# Minibinder variants against a Chloroflexota NADH-quinone oxidoreductase

A tryptophan on a helix marks the binding site on this Chloroflexota NADH-quinone oxidoreductase. The site also takes in tyrosines, charged side chains and a long loop rich in leucines and aromatic residues.

Target sequence, possibly a single domain: MAEQPPRPHRREEAPTAGPALDERGTALMALLADRLATFQPQTAAVLDEVVVTVPRERLVEVLELLKGDEQLDFNYLRCLSVVDYKTYFEVVYHLWSLAKRHKAVVKVRVPYEDAKTPSVIPVYRGADWYEREGHDLFGLMFEGHPNLKPLLLYEGFDGYPGRKSFPFHEYNEW

Starting 72-residue minibinder: GNAGITRQELIDYILKKREKLAQERLDEVAAQASPDDDENDDDEDSPAFQRRQLPMFLESRKETLKIIEENN

Folding the sequences together gives this model.
Amino acid sequence: MAEQPPRPHRREEAPTAGPALDERGTALMALLADRLATFQPQTAAVLDEVVVTVPRERLVEVLELLKGDEQLDFNYLRCLSVVDYKTYFEVVYHLWSLAKRHKAVVKVRVPYEDAKTPSVIPVYRGADWYEREGHDLFGLMFEGHPNLKPLLLYEGFDGYPGRKSFPFHEYNEW
Amino acid sequence: GNAGITRQELIDYILKKREKLAQERLDEVAAQASPDDDENDDDEDSPAFQRRQLPMFLESRKETLKIIEENN
Repeated sequence: MAEQPPRPHRREEAPTAGPALDERGTALMALLADRLATFQPQTAAVLDEVVVTVPRERLVEVLELLKGDEQLDFNYLRCLSVVDYKTYFEVVYHLWSLAKRHKAVVKVRVPYEDAKTPSVIPVYRGADWYEREGHDLFGLMFEGHPNLKPLLLYEGFDGYPGRKSFPFHEYNEW
Repeated sequence: GNAGITRQELIDYILKKREKLAQERLDEVAAQASPDDDENDDDEDSPAFQRRQLPMFLESRKETLKIIEENN
């Protein structure tokens, strides 16, 4: 398959055009790599966003630092999502600084066979319902959540319909 | 049980449930409102912050439910 021609000054991302980090984003990525150096971070640019992947065991410490650091000041959890990659889940935290007007993504990987990760409610109270939703749809345990009960699914629902393995019924047109 | 549920039936149920829950919480937070509240308050426990957070919960539903739509 033909790729775009090589472009020494251009981004190393996929052939389709899309947004990329600007100078502020590049500076933020460097700051994050510096501040998180002891947390085994994997820092990357994905389109116009800085993405940092950390071990799940260090998640709460990382988020406390991101929220409390005066230059980072990630005081707002915009949303939390879960992605099923068939052998592991990726829990994705979209963070904003309202005052600094920047954003970043933090990810943790959670193995299927040990589907648990710390609750981040101690850092972001807005995570409450997102964690209940993730538990409800994917069966993740958010350790330390004070009320990890189903949020969305009706009583008696059996299984985790967010998982790729969930056996949805085919179309019924009768 | 959930035997025989289609993907679309579940998506419709979840979307309606998300909206109902968020509206109920907005009504609760509005009932706690005071004329002295700072609408720009960034304290996560404040009613003003919670009022700002809940519409974003509704906006984020597309991203979460997209996984359910593509589950196969």

That tryptophan, target W129, meets both binder helices. Helix 1 also follows the target loop around L152, while helix 2 crosses the strand bearing target Y76 and R78. Every structure and effect on binding described here is computed rather than measured. All edits are to the binder, and each mutant is built on the running best and compared with it.

## 1. N2->S

N2->S is predicted to be neutral for binding. In the binder's N-terminal loop, asparagine lies against target F157 and D158 and hydrogen-bonds to the D158 backbone, whereas serine only grazes target Y154. The asparagine's contacts therefore seem dispensable here. The starting design remains the running best.

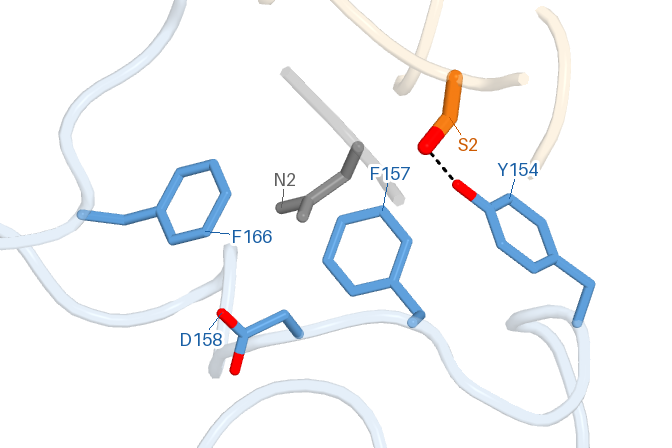
N2->S with target Y154, F157, D158 and F166, showing the old side chain in gray, the new one in orange and target residues in blue. The close-ups each come from a single predicted structure, whose polar contacts are dashed; some don't hold up in repeat predictions, and the text doesn't count them.

## 2. R61->T

R61->T pushes predicted binding upward. The arginine in helix 2 has no lasting partner on the target, while threonine rests against target L152. A short, branched side chain may fit this hydrophobic neighbor better than a long cation does. The gain comes although binder R18 and E44 lose their salt bridges to target E133 and K67, respectively. The edit is carried forward.

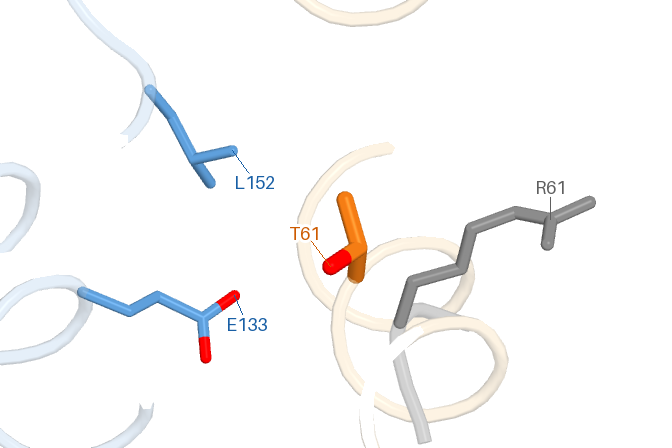
R61->T with target E133 and L152.

## 3. D45->N

The D45->N mutant is expected to associate less readily than the running best. This loop aspartate forms a salt bridge with target R125, which asparagine reduces to a hydrogen bond. Binder E44 also loses its hydrogen bond to the backbone of target G126. Since aspartate and asparagine are nearly the same shape, charge is probably what matters. D45 stays.

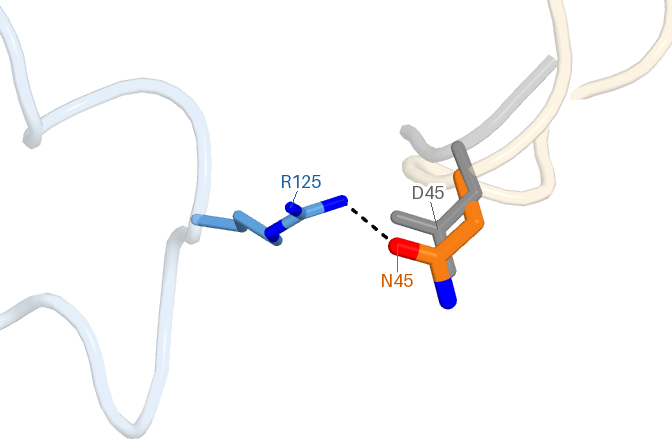
D45->N with target R125.

## 4. Y13->T/F49->P

Y13->T/F49->P is a large downgrade to modelled binding. In helix 1, tyrosine spans target L153 and Y154, but threonine reaches only Y154. In helix 2, proline gives up the phenylalanine's contact with target Y76. Both edits remove aromatic surface, and proline may also disturb its helix, so either could be responsible. Neither is kept.

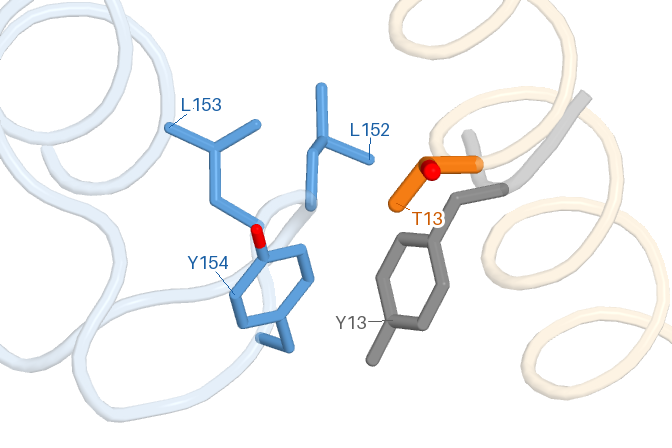
Y13->T with target L152, L153 and Y154.

## 5. K17->R/L21->F

K17->R/L21->F drives predicted binding sharply downward. Both positions lie in helix 1. Arginine retains the lysine's contact with target L152 and adds a hydrogen bond to the backbone of target L151, while phenylalanine meets target W129 and L151 just as leucine does.

These local contacts do not explain the drop. Binder F57 does lose touch with target L151, which may reflect crowding by the larger side chains. The pair is discarded.

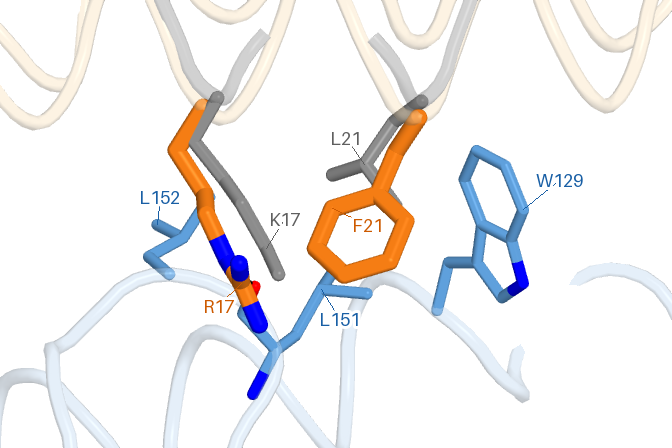
K17->R/L21->F with target W129, L151 and L152.

## 6. Q53->Y

The Q53->Y mutant is predicted to associate far less readily than the running best. Tyrosine preserves this helix 2 residue's hydrogen bond to the backbone of target G126 and extends to target Y130. However, binder E44 loses its hydrogen bond to target G126, and the backbone of binder F57 loses its bond to target Y130. The ring may be gaining room at its neighbors' expense. Q53 is retained.

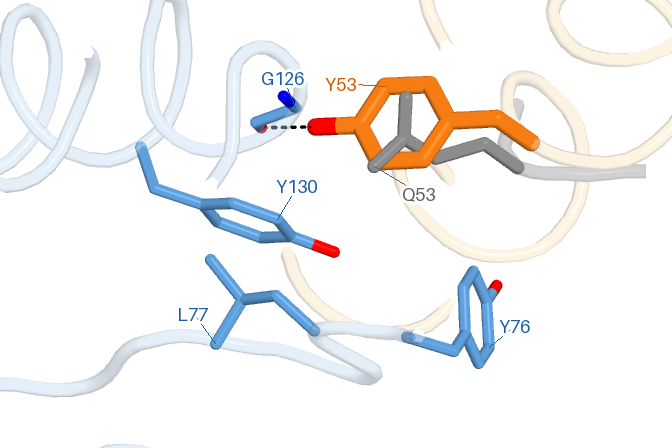
Q53->Y with target Y76, L77, G126 and Y130.

## 7. D42->G

D42->G amounts to a downgrade in computed binding. The loop aspartate only brushes target N75 and L98, and glycine makes no persistent contact. So small a change at the interface explains little, though glycine could loosen the loop that presents binder E44 and D45. The edit is dropped.

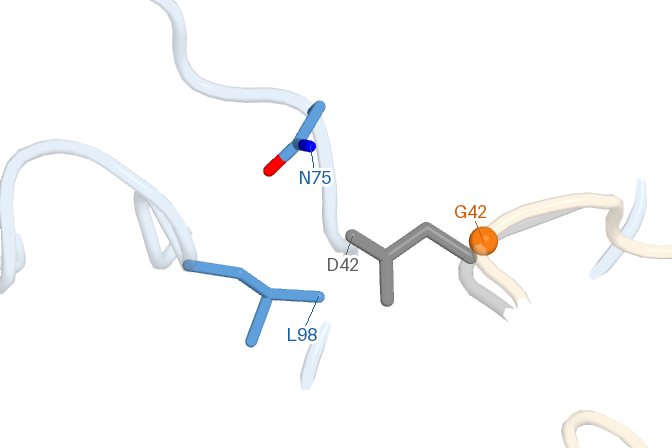
D42->G with target N75 and L98.

## 8. I5->W/R25->Q

I5->W/R25->Q sends predicted binding steeply downward. In the N-terminal loop, tryptophan trades the isoleucine's contact with target F157 for packing and a hydrogen bond with target Y154, keeping the backbone link to target H169. Binder N2 no longer lies against target F157 and D158. In helix 1, glutamine still meets target W129 but lacks the arginine's positive charge, which can attract an aromatic ring. Either added bulk or lost charge could be the cause, and neither edit is kept.

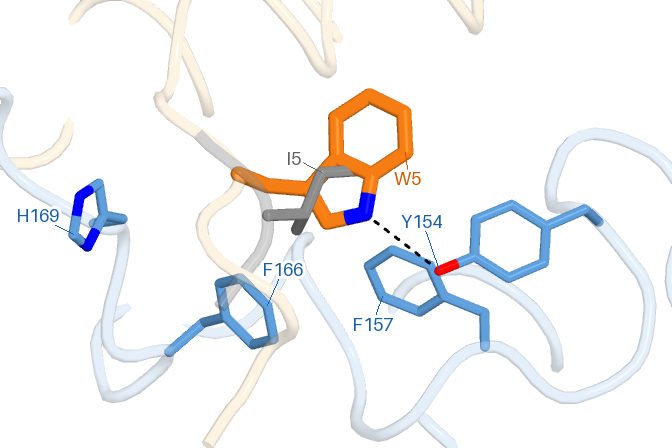
I5->W with target Y154, F157, F166 and H169.

## 9. N72->L

The N72->L mutant is modelled as associating less readily than the running best. The binder's last residue exchanges glancing contact with target K164 and F166 for an equally faint one with target E170. Leucine probably finds little burial here, and new contacts from binder T64 to target E133 and from binder I67 to target F138 do not compensate. N72 stays.

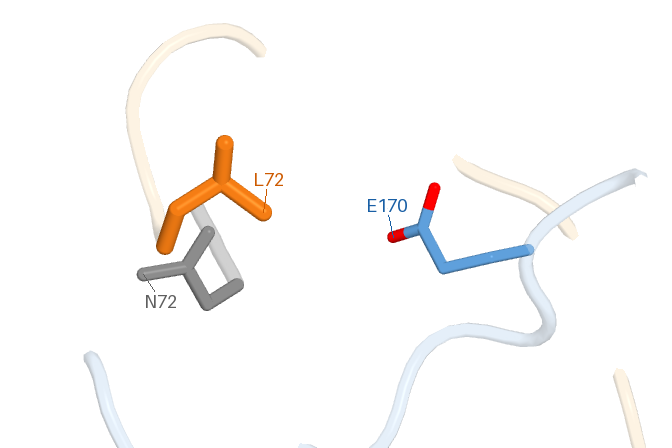
N72->L with target E170.

## 10. N2->V/G4->L

N2->V/G4->L is a predicted downgrade to binding. Valine abandons the asparagine's contacts with target Y154, F157 and D158, including the hydrogen bond. Leucine settles against target Y154 and H169, where glycine only skims H169. Farther away, binder F57 and S60 lose contact with target L151 and Y130, respectively, so these loop edits may shift how the binder sits. This mutant cannot separate their effects, and both are set aside.

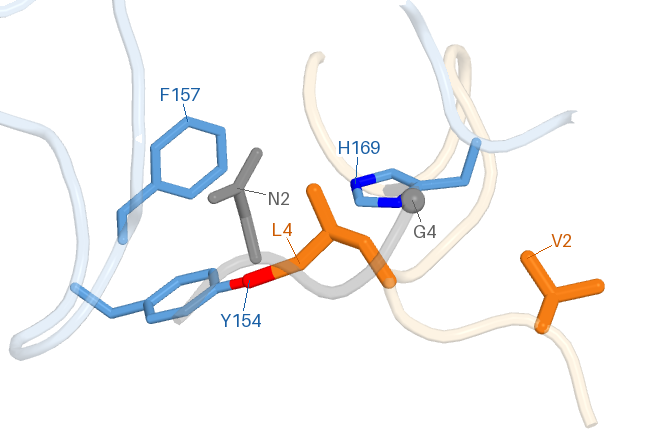
N2->V/G4->L with target Y154, F157 and H169, the old binder superimposed on the new pose.

## 11. E70->V

E70->V moves computed binding downward. Neither side chain engages the target consistently from this position late in helix 2, so contacts offer no explanation. Valine's lower preference for helices, or the loss of charge, might contribute. The running best keeps E70.

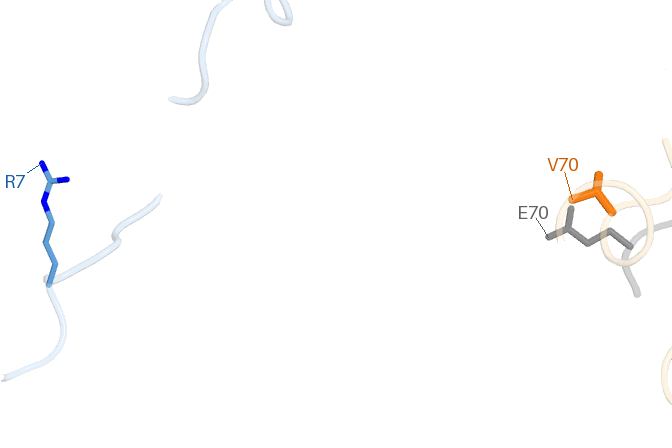
E70->V with the target's R7.

## 12. M56->D/T64->H

The M56->D/T64->H mutant is predicted to associate more readily than the running best. Methionine simply leans on target R78, whereas aspartate adds a salt bridge to it and a hydrogen bond to target Y76. Two turns along helix 2, histidine keeps the threonine's hydrogen bond to target E133 and its contact with target L137. It also reaches target S81 and F138 and hydrogen-bonds to the backbone of target V82.

Both edits appear to improve the polar match, so neither can be credited alone. Both are carried forward, although binder N2 lets go of target F157 and D158.

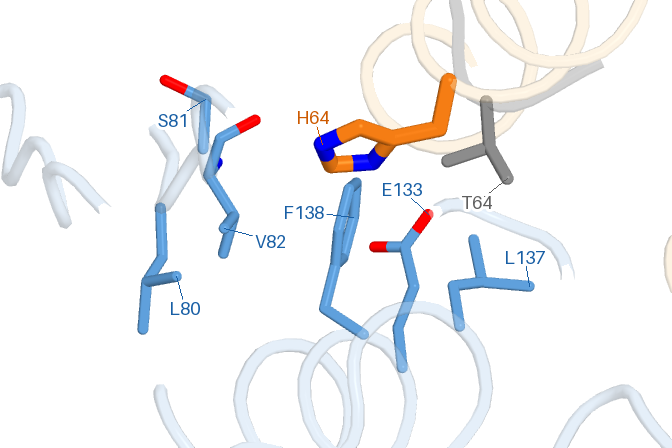
T64->H with target L80, S81, V82, E133, L137 and F138.

## 13. D45->A/L54->H

D45->A/L54->H is a major downgrade to predicted binding. Alanine removes the loop's salt bridge to target R125, and histidine in helix 2 loses the leucine's light touch on target W129. Binder E44 and Q53 also forfeit their hydrogen bonds to the backbone of target G126. Like D45->N, this suggests a need for negative charge at position 45, though L54->H may share the responsibility. Neither edit is kept.

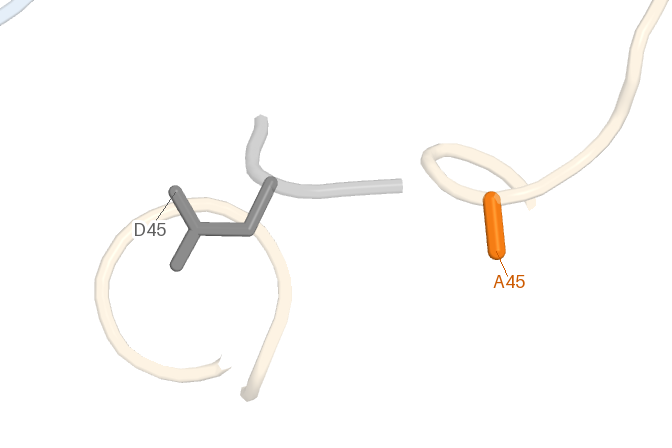
D45->A with the old binder superimposed on the new pose and no target residue near enough to draw.

## 14. L10->W

L10->W pushes modelled binding far downward. From helix 1, both side chains contact target F157, P161 and F168. With tryptophan present, however, binder I5 parts from target F157 and binder Y13 from target Y154. Leucine probably fills this hydrophobic patch already, so that a larger ring displaces its neighbors. L10 stays.

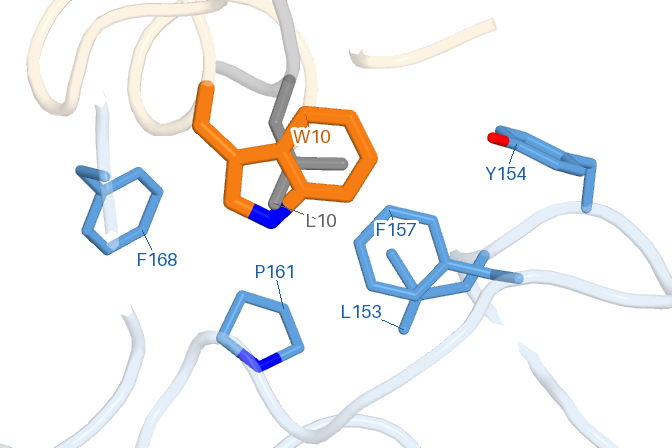
L10->W with target L153, Y154, F157, P161 and F168.

## 15. R18->A

The R18->A mutant is expected to associate more readily than the running best. In that design, the helix 1 arginine has no stable target contact, and the alanine replacing it just reaches target L152. Binder N2 regains target F157 and D158, while binder I5 loses target F157 and its backbone bond to target H169. As at position 61, removing a long, unpaired cation near target L152 may ease the fit, and alanine also suits a helix. The edit is carried forward.

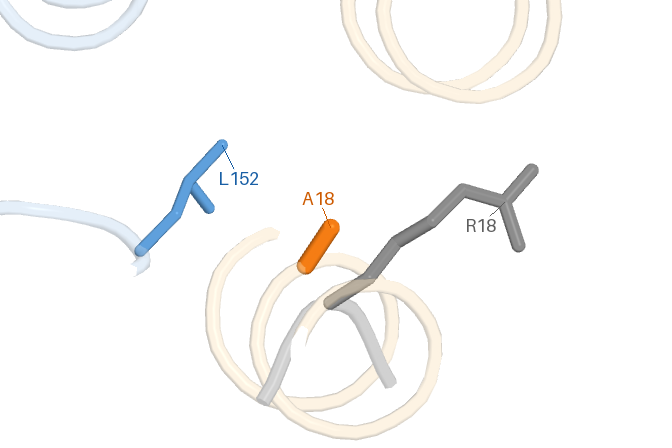
R18->A with target L152.

## 16. G4->L

G4->L on its own is a neutral edit for predicted binding. Neither glycine nor leucine holds a target contact from this loop position. That points toward N2->V, or the combination, as the cause of the loss in mutant 10, although the background has since changed. The running best is unchanged.

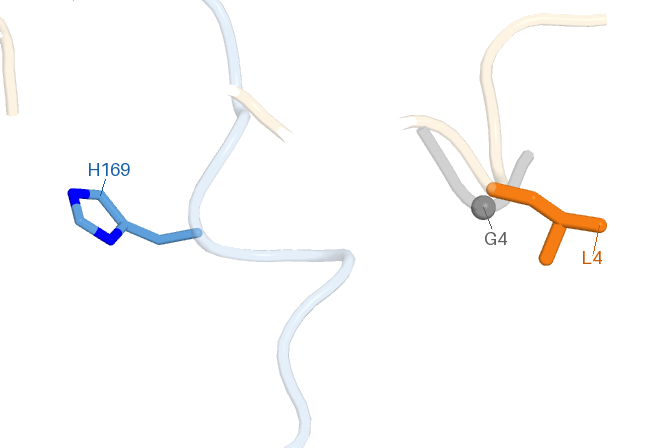
G4->L with target H169.

## The overall best design

Mutant 15, carrying R18->A/M56->D/R61->T/T64->H, is the best of the series. Its predicted binding is far better than that of the starting design, and its interface is modelled with confidence.

Final sequence: GNAGITRQELIDYILKKAEKLAQERLDEVAAQASPDDDENDDDEDSPAFQRRQLPDFLESTKEHLKIIEENN

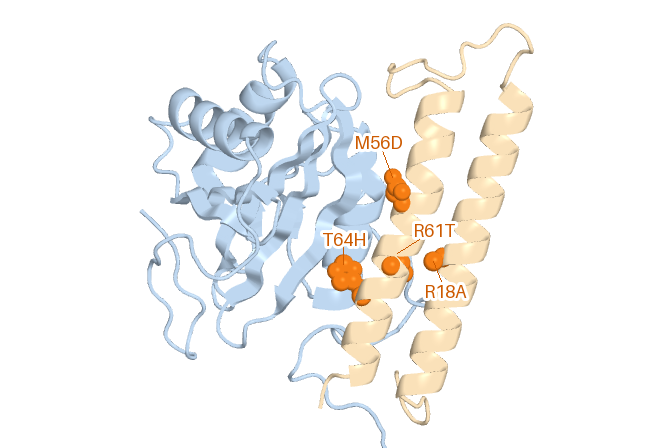
The whole final complex, with the target in pale blue, the binder in pale orange and the side chains of R18->A/M56->D/R61->T/T64->H as orange spheres.

## What this target wants from a binder

The predictions favor closely fitted hydrophobic side chains along helix 1. Binder L10 sits against target F157, P161 and F168, binder Y13 and I14 cover target L152 to Y154, and binder L21 joins R25 at target W129. Helix 2 adds aromatic surface, with binder F49 on target Y76 and binder F57 on target W129 and Y130. Near target L152, small residues at binder positions 18 and 61 fare better than arginine.

At the polar parts of the site, the predictions favor an acid at binder position 45, facing target R125. They also favor, as a pair, aspartate at binder position 56 against target R78 and histidine at 64 among target V82, E133 and F138.

They argue against neutralizing binder D45 or placing large aromatic rings at positions 10 and 53. Paired edits that enlarge positions 5 or 21, or strip the rings from 13 and 49, also fare badly. Even at the binder's margins, glycine at 42, valine at 70 and leucine at 72 weaken predicted binding, so a residue with little target contact is not necessarily free to change.